The target was the DNA gyrase inhibitor from Cronobacter turicensis: MDYTIEHVLTRKIAGFHLVGPWEKTVPQGFEQLTLWVDNFHIQPQAWLAVYYDNPQQVAPEKLRADTVVEVPADFTLPENSVGVILTDLPGGQYAVARARVENHDFGTPWLAFFTRLHQDVRYQMAARPCFEIYLNDGKRDGYWEIDMYIPVQTSGE

The starting binder was a nanobody of 115 residues: QLQLVESGGGLVQAGGSMRLSCAASRNIAYMDVGWHRQAPGKQRELVAKIYVDLTAYADSVKGRFTISRDNTKNTVYLQMNSLKVEDTAVYYCAAIDGDDDKLYWGQGTQVTVSS

This is the structural model for those sequences.
């Protein structure tokens, strides 16, 4: 799996924070997000999932994620945006890889990327969250294309 | 504020073994923890790192060095076998603190390999 190292700008994000097994909570979070986006006529700049935990170390019922859209830096939440978070997704240095996801298997490409990146002794993984950006509508297309982001820092800096 | 303290360095003959320890002031189990070294006149280089159960090594030490950790002691180890004179360096451990996303370093421990 090939990846690039990119300097990424901080993004303003809005959506829903989720706690629980990601195979259940992330799809439900995108359903909530889609309803909010449609009802309030939000103009998404991107659709993202943000992952705060390693599923190999954290029990499924404690896993944290966000389902969000990117919004302009000066965005404010519409009135009655119940339960919607508005926050920053930190910028900085990231390893970025593209994957095609079939059969809802997001886990396999993430594990491959993570394993490949860890072998690269030029970088240590930073503590900022990992995230993915959706490049198409997988419900319509029968597959997802995503960009995966792992925060890194150059070793020795 | 994360504090890291290295120990276990010293003088060893070529072909010998030595184990370094990096003790942390708090839980580092979810951090990418690296051992770096700086030989005289050279830039600091990462030689080994561990994240969860994933390990990686620089080519110059692969097969000779083993990184491991003990989460009950907040400690990361570097087992160094088949030591060579070119392994002579100050060895530092480093980790990124999740609270402030800054790279923290220990003060270092000297390893000297004599022929």
């Amino acid at each position: 799996m090939d990846y690039t190292i990119e300097h990424v700008l901080t993004r303003k994000i809005a959506g829903f924070h989720l706690v629980g097994p990601w195979e259940k909570t992330v799809p439900q979070g995108f359903e909530q997000l889609t309803l909010w986006v449609d009802n309030f006529h939000i103009q998404p700049q991107a659709w993202l999932a943000v992952y705060y935990d390693n599923p190999q170390q954290v029990a499924p019922e404690k896993l944290r994620a966000d389902t969000v859209v990117e919004v302009p830096a000066d965005f404010t939440l519409p009135e009655n945006s119940v339960g919607v978070i508005l926050t920053d997704l930190p910028g900085g240095q990231y390893a970025v890889a593209r994957a095609r996801v079939e059969n809802h298997d997001f886990g396999t490409p993430w594990l491959a990327f993570f394993t490949r990146l860890h072998q690269d002794v030029r970088y240590q993984m930073a503590a900022r969250p990992c995230f993915e950006i959706y490049l198409n509508d997988g419900k319509r297309d029968g597959y997802w294309e995503i960009d995966m982001y792992i925060p890194v820092q150059t070793s020795g800096e | 504020q994360l504090q890291l303290v290295e120990s276990g360095g010293g003088l060893v003959q070529a072909g010998g073994s030595m184990r370094l320890s990096c003790a942390a002031s708090r839980n580092i189990a979810y951090m990418d923890v690296g051992w770096h070294r700086q030989a005289p006149g050279k830039q600091r280089e990462l030689v080994a790192k561990i994240y969860v159960d994933l390990t990686a090594y620089a080519d110059s030490v692969k097969g000779r060095f083993t990184i491991s950790r003990d989460n009950t002691k907040n400690t990361v180890y570097l087992q160094m076998n088949s030591l060579k004179v070119e392994d002579t360096a100050v060895y530092y451990c480093a980790a990124i603190d999740g609270d402030d996303d800054k790279l923290y370093w220990g003060q270092g421990t000297q390893v000297t390999v004599s022929s």

The site centered on target residues 114 to 128, which run from a helix carrying His118, through a strand carrying Gln124 and Met125, into a loop. The binder's CDR2 lay against the helix, CDR1 met the strand, and CDR3 reached the loop. Numbering is sequential along each chain and follows no antibody scheme. All structures and outcomes here were computed, and none was tested in the laboratory.

Each mutant was made from the working design, the best binder up to that point. The first changed Gly98 to Ile in CDR3, where glycine had only grazed target Ala127. The edit seemed to enhance predicted affinity and was kept. Isoleucine also just brushed Ala127, so its own contacts did not explain the gain, though hydrogen bonds to target Gln124 and His118 rearranged elsewhere.

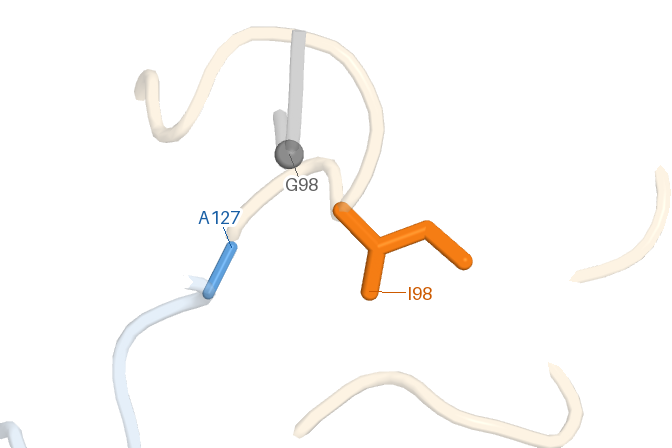
Gly98 to Ile near target Ala127, with the old residue gray, the new one orange and the target's residues blue. Throughout, dashed lines are the polar contacts of just the one model drawn; only those that persist from model to model count as bonds in the text.

The next edit was Val33 to Ser, at a CDR1 position in faint contact with target Gln124. This sequence was predicted to bind about as tightly, and the working design stood. Serine found no lasting contact, and binder Asp32 lost its hydrogen bonds to Gln124, perhaps offset by binder Tyr30 reaching target Asn54 and Gln56.

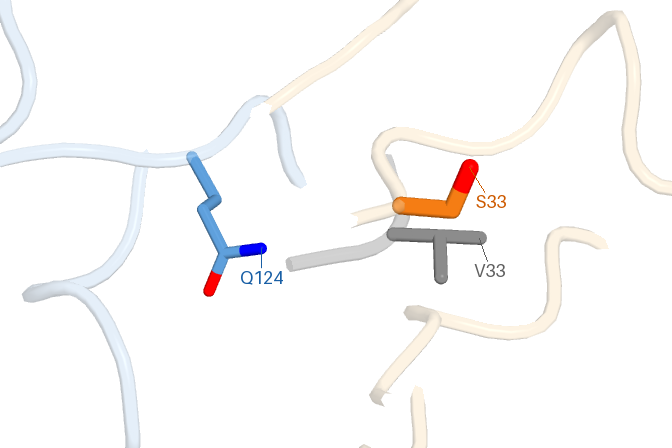
Val33 to Ser beside target Gln124.

Ala56 to Gly removed a CDR2 methyl group that rested against target His118 and Gln119. For this binder, modelled association was disfavored relative to the working design. No reliable binding arrangement emerged; glycine may have both removed packing and loosened the backbone.

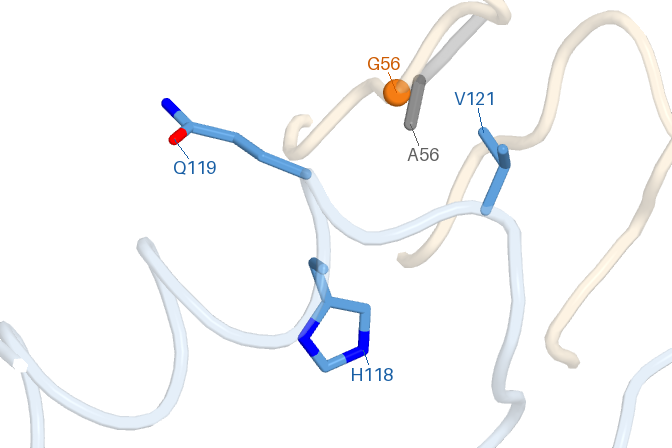
Ala56 to Gly with target His118, Gln119 and Val121.

Asp101 to Asn neutralized a CDR3 residue that formed a salt bridge with target Arg128 and hydrogen bonds with target Gln153 and the Ala127 backbone. In the prediction, this mutant engaged the target slightly less strongly than the working design did. Asparagine kept the Ala127 bond but lost the links to Arg128 and Gln153, apparently with too little in return.

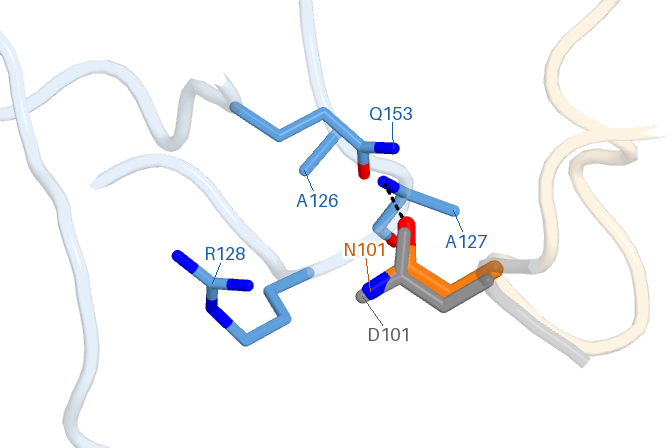
Asp101 to Asn among target Ala126, Ala127, Arg128 and Gln153.

Asp32 to Tyr replaced a CDR1 residue that hydrogen-bonded to target Gln124 and the backbone of Met125. By the computed result, it probably left the binder holding the target far less tightly. The binder could not be placed with confidence, suggesting that a large ring fitted poorly so close to the strand.

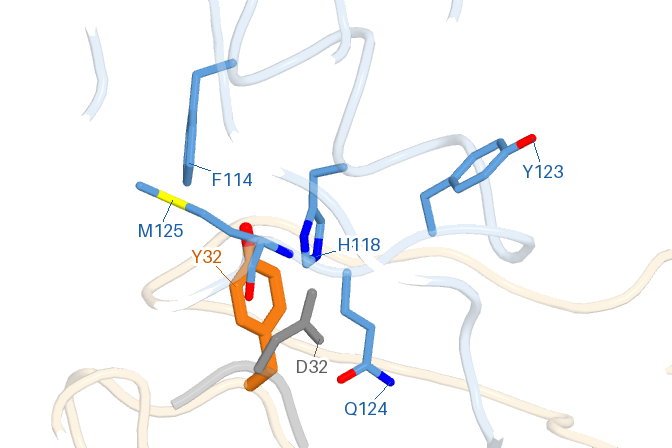
Asp32 to Tyr with target His118, Gln124 and Met125.

Another mutant combined Asp32 to Leu with Asp101 to Tyr, replacing the partners of target Gln124 and Arg128, respectively. Its modelled complex was likely much looser than the working design's. It had no dependable geometry. Losing polar contacts in both loops was a plausible cause, but the blame could not be divided.

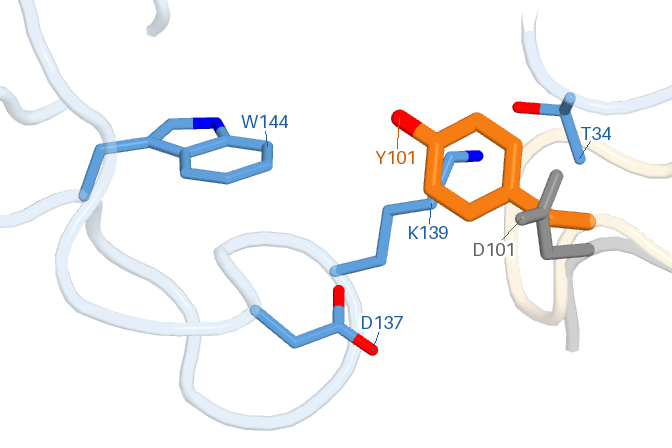
Asp101 to Tyr, with the old binder laid onto the new pose, near target Thr34, Asp137, Lys139 and Trp144.

Asp32 to Pro put a rigid ring in place of the aspartate bonded to target Gln124 and Met125. The edit seemed to diminish predicted affinity sharply, and no convincing complex formed. Proline has neither a backbone NH nor a polar side chain, and this working design may have depended on the bonds those groups made.

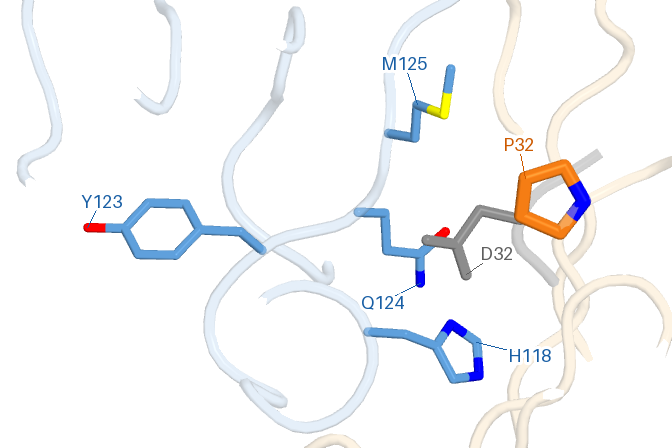
Asp32 to Pro with target His118, Tyr123, Gln124 and Met125.

Met31 to Leu, Asp101 to Gln and Leu103 to Glu came together. Met31 had no stable target contact, Asp101 engaged target Ala127, Arg128 and Gln153, and Leu103 lay against target Gly156 and Glu157. The sequence containing these edits was predicted to bind far more tightly and became the working design.

The binder shifted on the site. Its Leu31 grazed target Gln57, Gln101 settled against target Pro129, and Glu103 hydrogen-bonded to target Gln153, whose amide is a natural donor for a carboxylate. The new seating may have mattered as much as any one contact, and no edit could be credited alone.

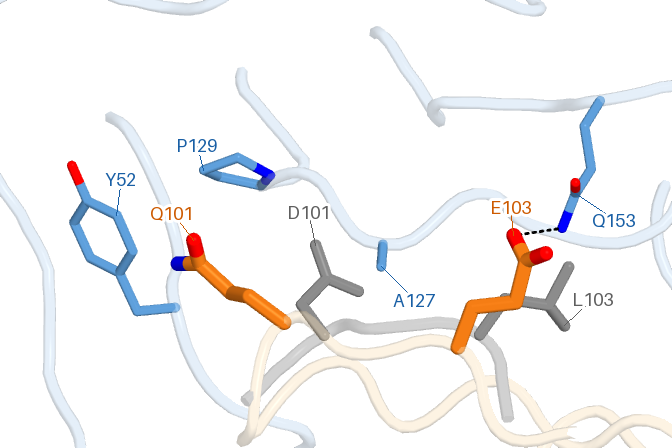
Asp101 to Gln and Leu103 to Glu, with the old binder laid onto the new pose, near target Tyr52, Ala127, Pro129 and Gln153.

In CDR2, Ala56 to Asn was paired with Tyr57 to Trp. The alanine now sat against target Gln119 and Val121, while the tyrosine only skimmed Val121. For this mutant, computed association was less favorable than for the working design. Asparagine added a hydrogen bond to the Gln119 backbone and tryptophan stayed peripheral, but binder Leu54 lost its packing against target His118. The larger residues may have nudged CDR2 out of place.

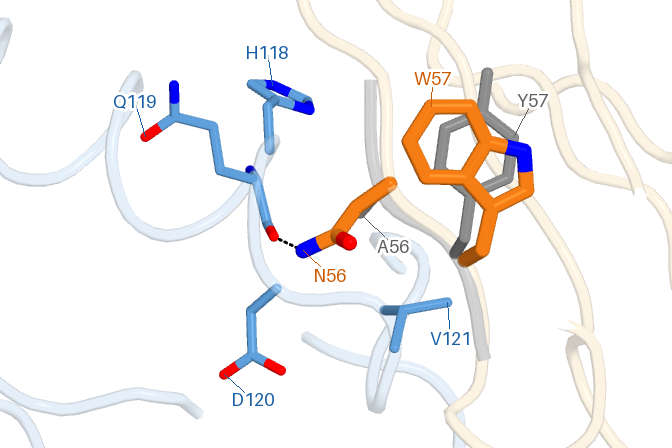
Ala56 to Asn and Tyr57 to Trp along target His118, Gln119, Asp120 and Val121.

Asp97 to His altered a CDR3 residue that scarcely reached target Gln57. The mutant was predicted to engage the target less strongly than the working design did. Histidine made no persistent contact, and the hydrogen bonds from binder Asp99 to target Gln57 and binder Glu103 to target Gln153 disappeared. Asp97 may therefore have helped by shaping its loop.

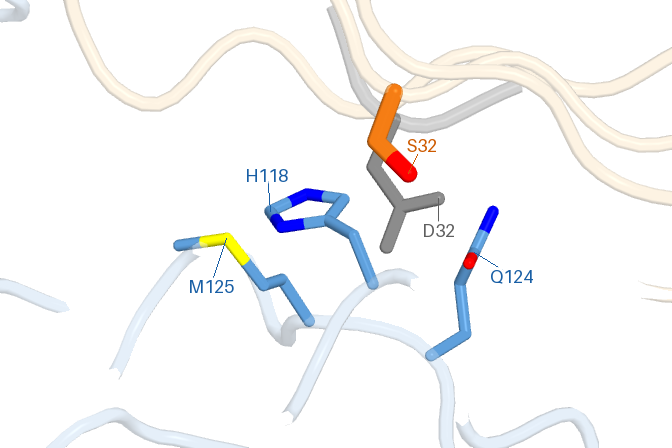
Asp97 to His near target Gln57.

Asp32 to Ser shortened a residue that packed against target His118 and hydrogen-bonded to target Gln124 and the Met125 backbone. This probably left the modelled binder attached far less tightly. Serine made only a hydrogen bond to Gln124, and binder Tyr30 and His36 also lost contacts. It may have been too small to fill the space between the target's helix and strand.

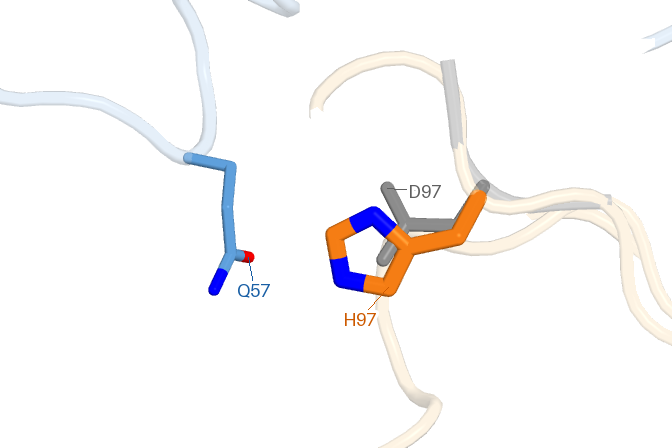
Asp32 to Ser with target His118, Gln124 and Met125.

Asp99 to Glu lengthened a CDR3 acid that hydrogen-bonded to target Asn54, Gln57 and Arg64 while lying near the negative charge of target Asp53. The predicted complex was likely a little looser than the working design's. Glutamate gained a salt bridge to Arg64 but also pressed against Asp53, so repulsion may have outweighed the attraction.

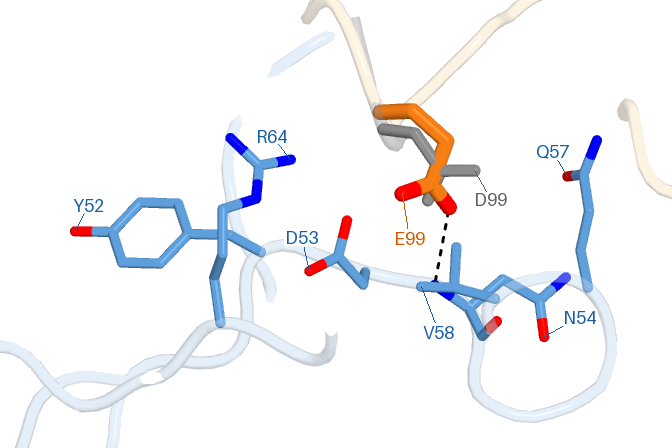
Asp99 to Glu among target Asp53, Asn54, Gln57, Val58 and Arg64.

Tyr51 to Phe was tried with Glu103 to Lys. In CDR2, Tyr51 hydrogen-bonded to target Asn54 and Gln56 and leaned on target His118, while Glu103 bonded to target Gln153. The pair seemed to diminish computed affinity greatly, leaving no trustworthy placement. Removing the hydroxyl, reversing the charge, or both could have been responsible.

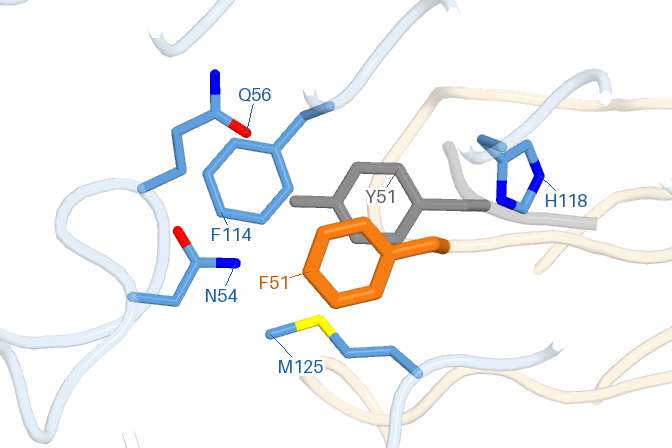
Tyr51 to Phe with target Asn54, Gln56 and His118.

Tyr51 to Leu, Tyr57 to Met and Ala58 to Tyr changed that same bridge between target Asn54, Gln56 and His118, plus two residues at the fringe of target Val121. This sequence was expected to bind far more loosely. No well-defined complex emerged. Loss of Tyr51, shared with the previous mutant, was a reasonable suspect, although neither mutant isolated it.

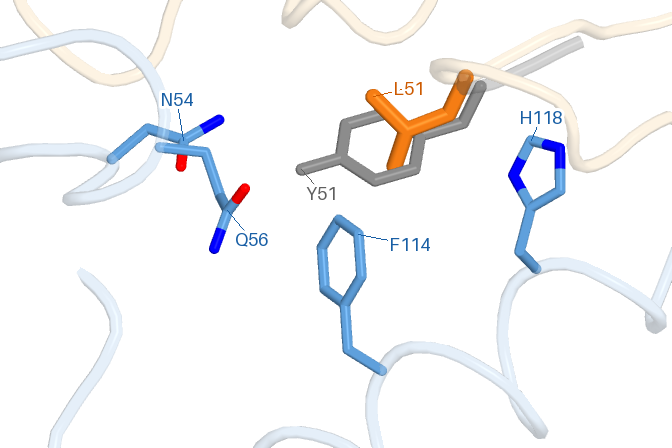
Tyr51 to Leu with target Asn54, Gln56, Phe114 and His118.

Asp32 to Phe came with Thr55 to Gln and Lys102 to Trp. Asp32 lay against target His118, Gln124 and Met125, whereas Thr55 only brushed the target helix and Lys102 grazed target Ala127. For this binder, predicted association was strongly disfavored relative to the working design. Its position on the target was uncertain. The result resembled that of tyrosine at binder position 32, though the other edits may have contributed.

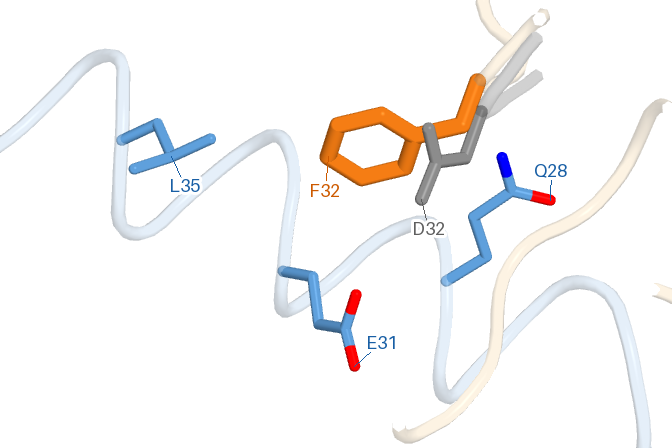
Asp32 to Phe, with the old binder laid onto the new pose, near target Gln28, Glu31 and Leu35.

Ile96 to Val and Asp99 to Ser trimmed two CDR3 side chains. Ile96 covered target Gln124, Met125 and Ala126, and Asp99 sat near target Asp53 while bonding to target Asn54, Gln57 and Arg64. In the model, this mutant engaged the target more strongly than the working design did, and both edits were carried forward.

Valine preserved the packing and added target Ala127. Serine kept the backbone hydrogen bond to Arg64 and bonded directly to Asp53. Trading a repelling charge for a hydrogen-bond donor was a likely benefit, though the valine's share could not be separated.

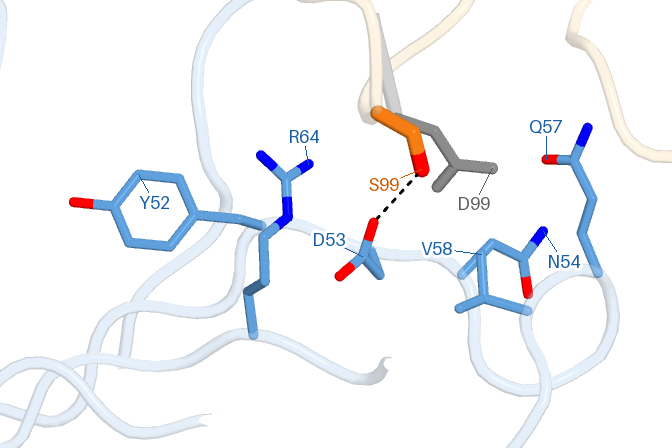
Asp99 to Ser among target Asp53, Asn54, Gln57 and Arg64.

Ile98 to Gly restored the starting residue at a position that now packed against target Met125. The reversion probably left the binder holding on far less tightly, according to the prediction. Glycine only skimmed target Tyr52 and Ala127, and binder Ser99 lost its bond to target Arg64. Isoleucine appeared to supply both a hydrophobic contact and support for the loop.

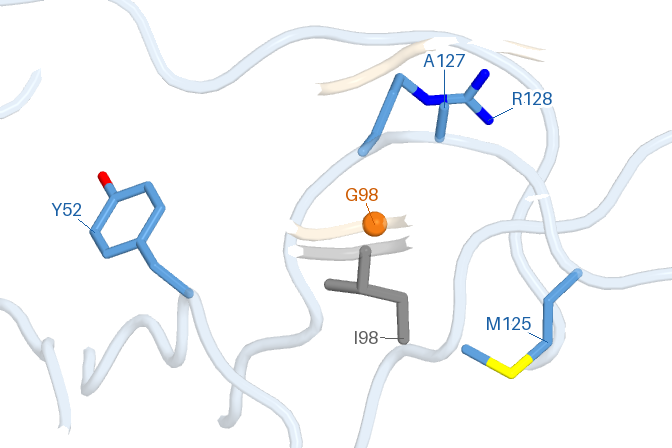
Ile98 to Gly with target Tyr52, Met125, Ala127 and Arg128.

Asp32 to Pro was then tried in the current working design, where the aspartate touched target His118 and still hydrogen-bonded to target Gln124 and Met125. The modelled complex was likely tighter than before, and the edit was kept. Proline packed against His118 and Met125 without those hydrogen bonds, and binder His36 and Ala94 also lost their bonds to Gln124.

The contacts alone did not explain the gain. Since the same edit had been very damaging earlier, the intervening edits and shifted seating may have made the bonds dispensable, allowing a compact, rigid ring to suit the space.

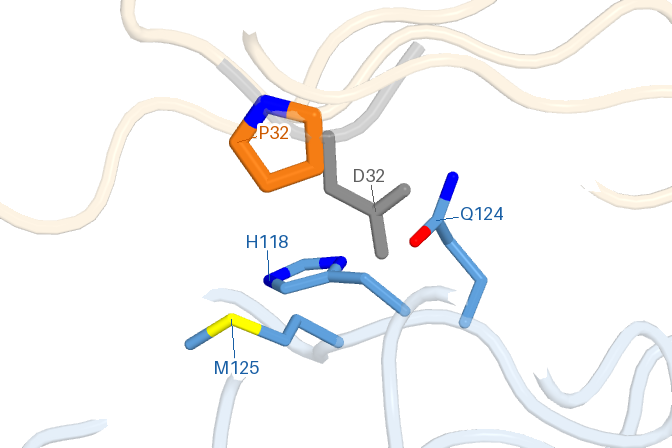
Asp32 to Pro with target His118, Gln124 and Met125.

That mutant was the best design overall, with a confidently modelled interface and far stronger predicted binding than the start. It carried Met31 to Leu, Asp32 to Pro, Ile96 to Val, Gly98 to Ile, Asp99 to Ser, Asp101 to Gln and Leu103 to Glu.

Its sequence was: QLQLVESGGGLVQAGGSMRLSCAASRNIAYLPVGWHRQAPGKQRELVAKIYVDLTAYADSVKGRFTISRDNTKNTVYLQMNSLKVEDTAVYYCAAVDISDQKEYWGQGTQVTVSS

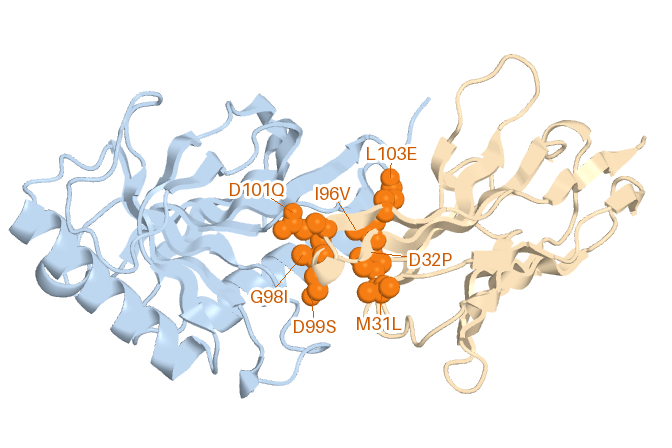
The final complex, with the target pale blue, the binder pale orange and the side chains that differ from the start as orange spheres.

The predictions favored a binder that packed closely around target His118 and Met125, using compact Pro32 and aliphatic Val96 and Ile98. Around this core they favored matched polar groups: small, neutral Ser99 facing target Asp53, and Glu103 facing target Gln153, each adopted alongside other edits. Retained binder residues carried much of the rest, with Tyr51 linking target His118 to Asn54 and Gln56, Lys49 bonding to the target backbone at the helix end, and Leu54 and Ala56 fitting along the helix.

The predictions argued against aromatic residues or serine at binder position 32, glycine at 56 or 98, histidine at 97, an acid beside target Asp53 and, less certainly, any loss of Tyr51. They favored proline at 32 only after CDR3 and neighboring position 31 had changed, so that preference belonged to the remodelled interface as a whole.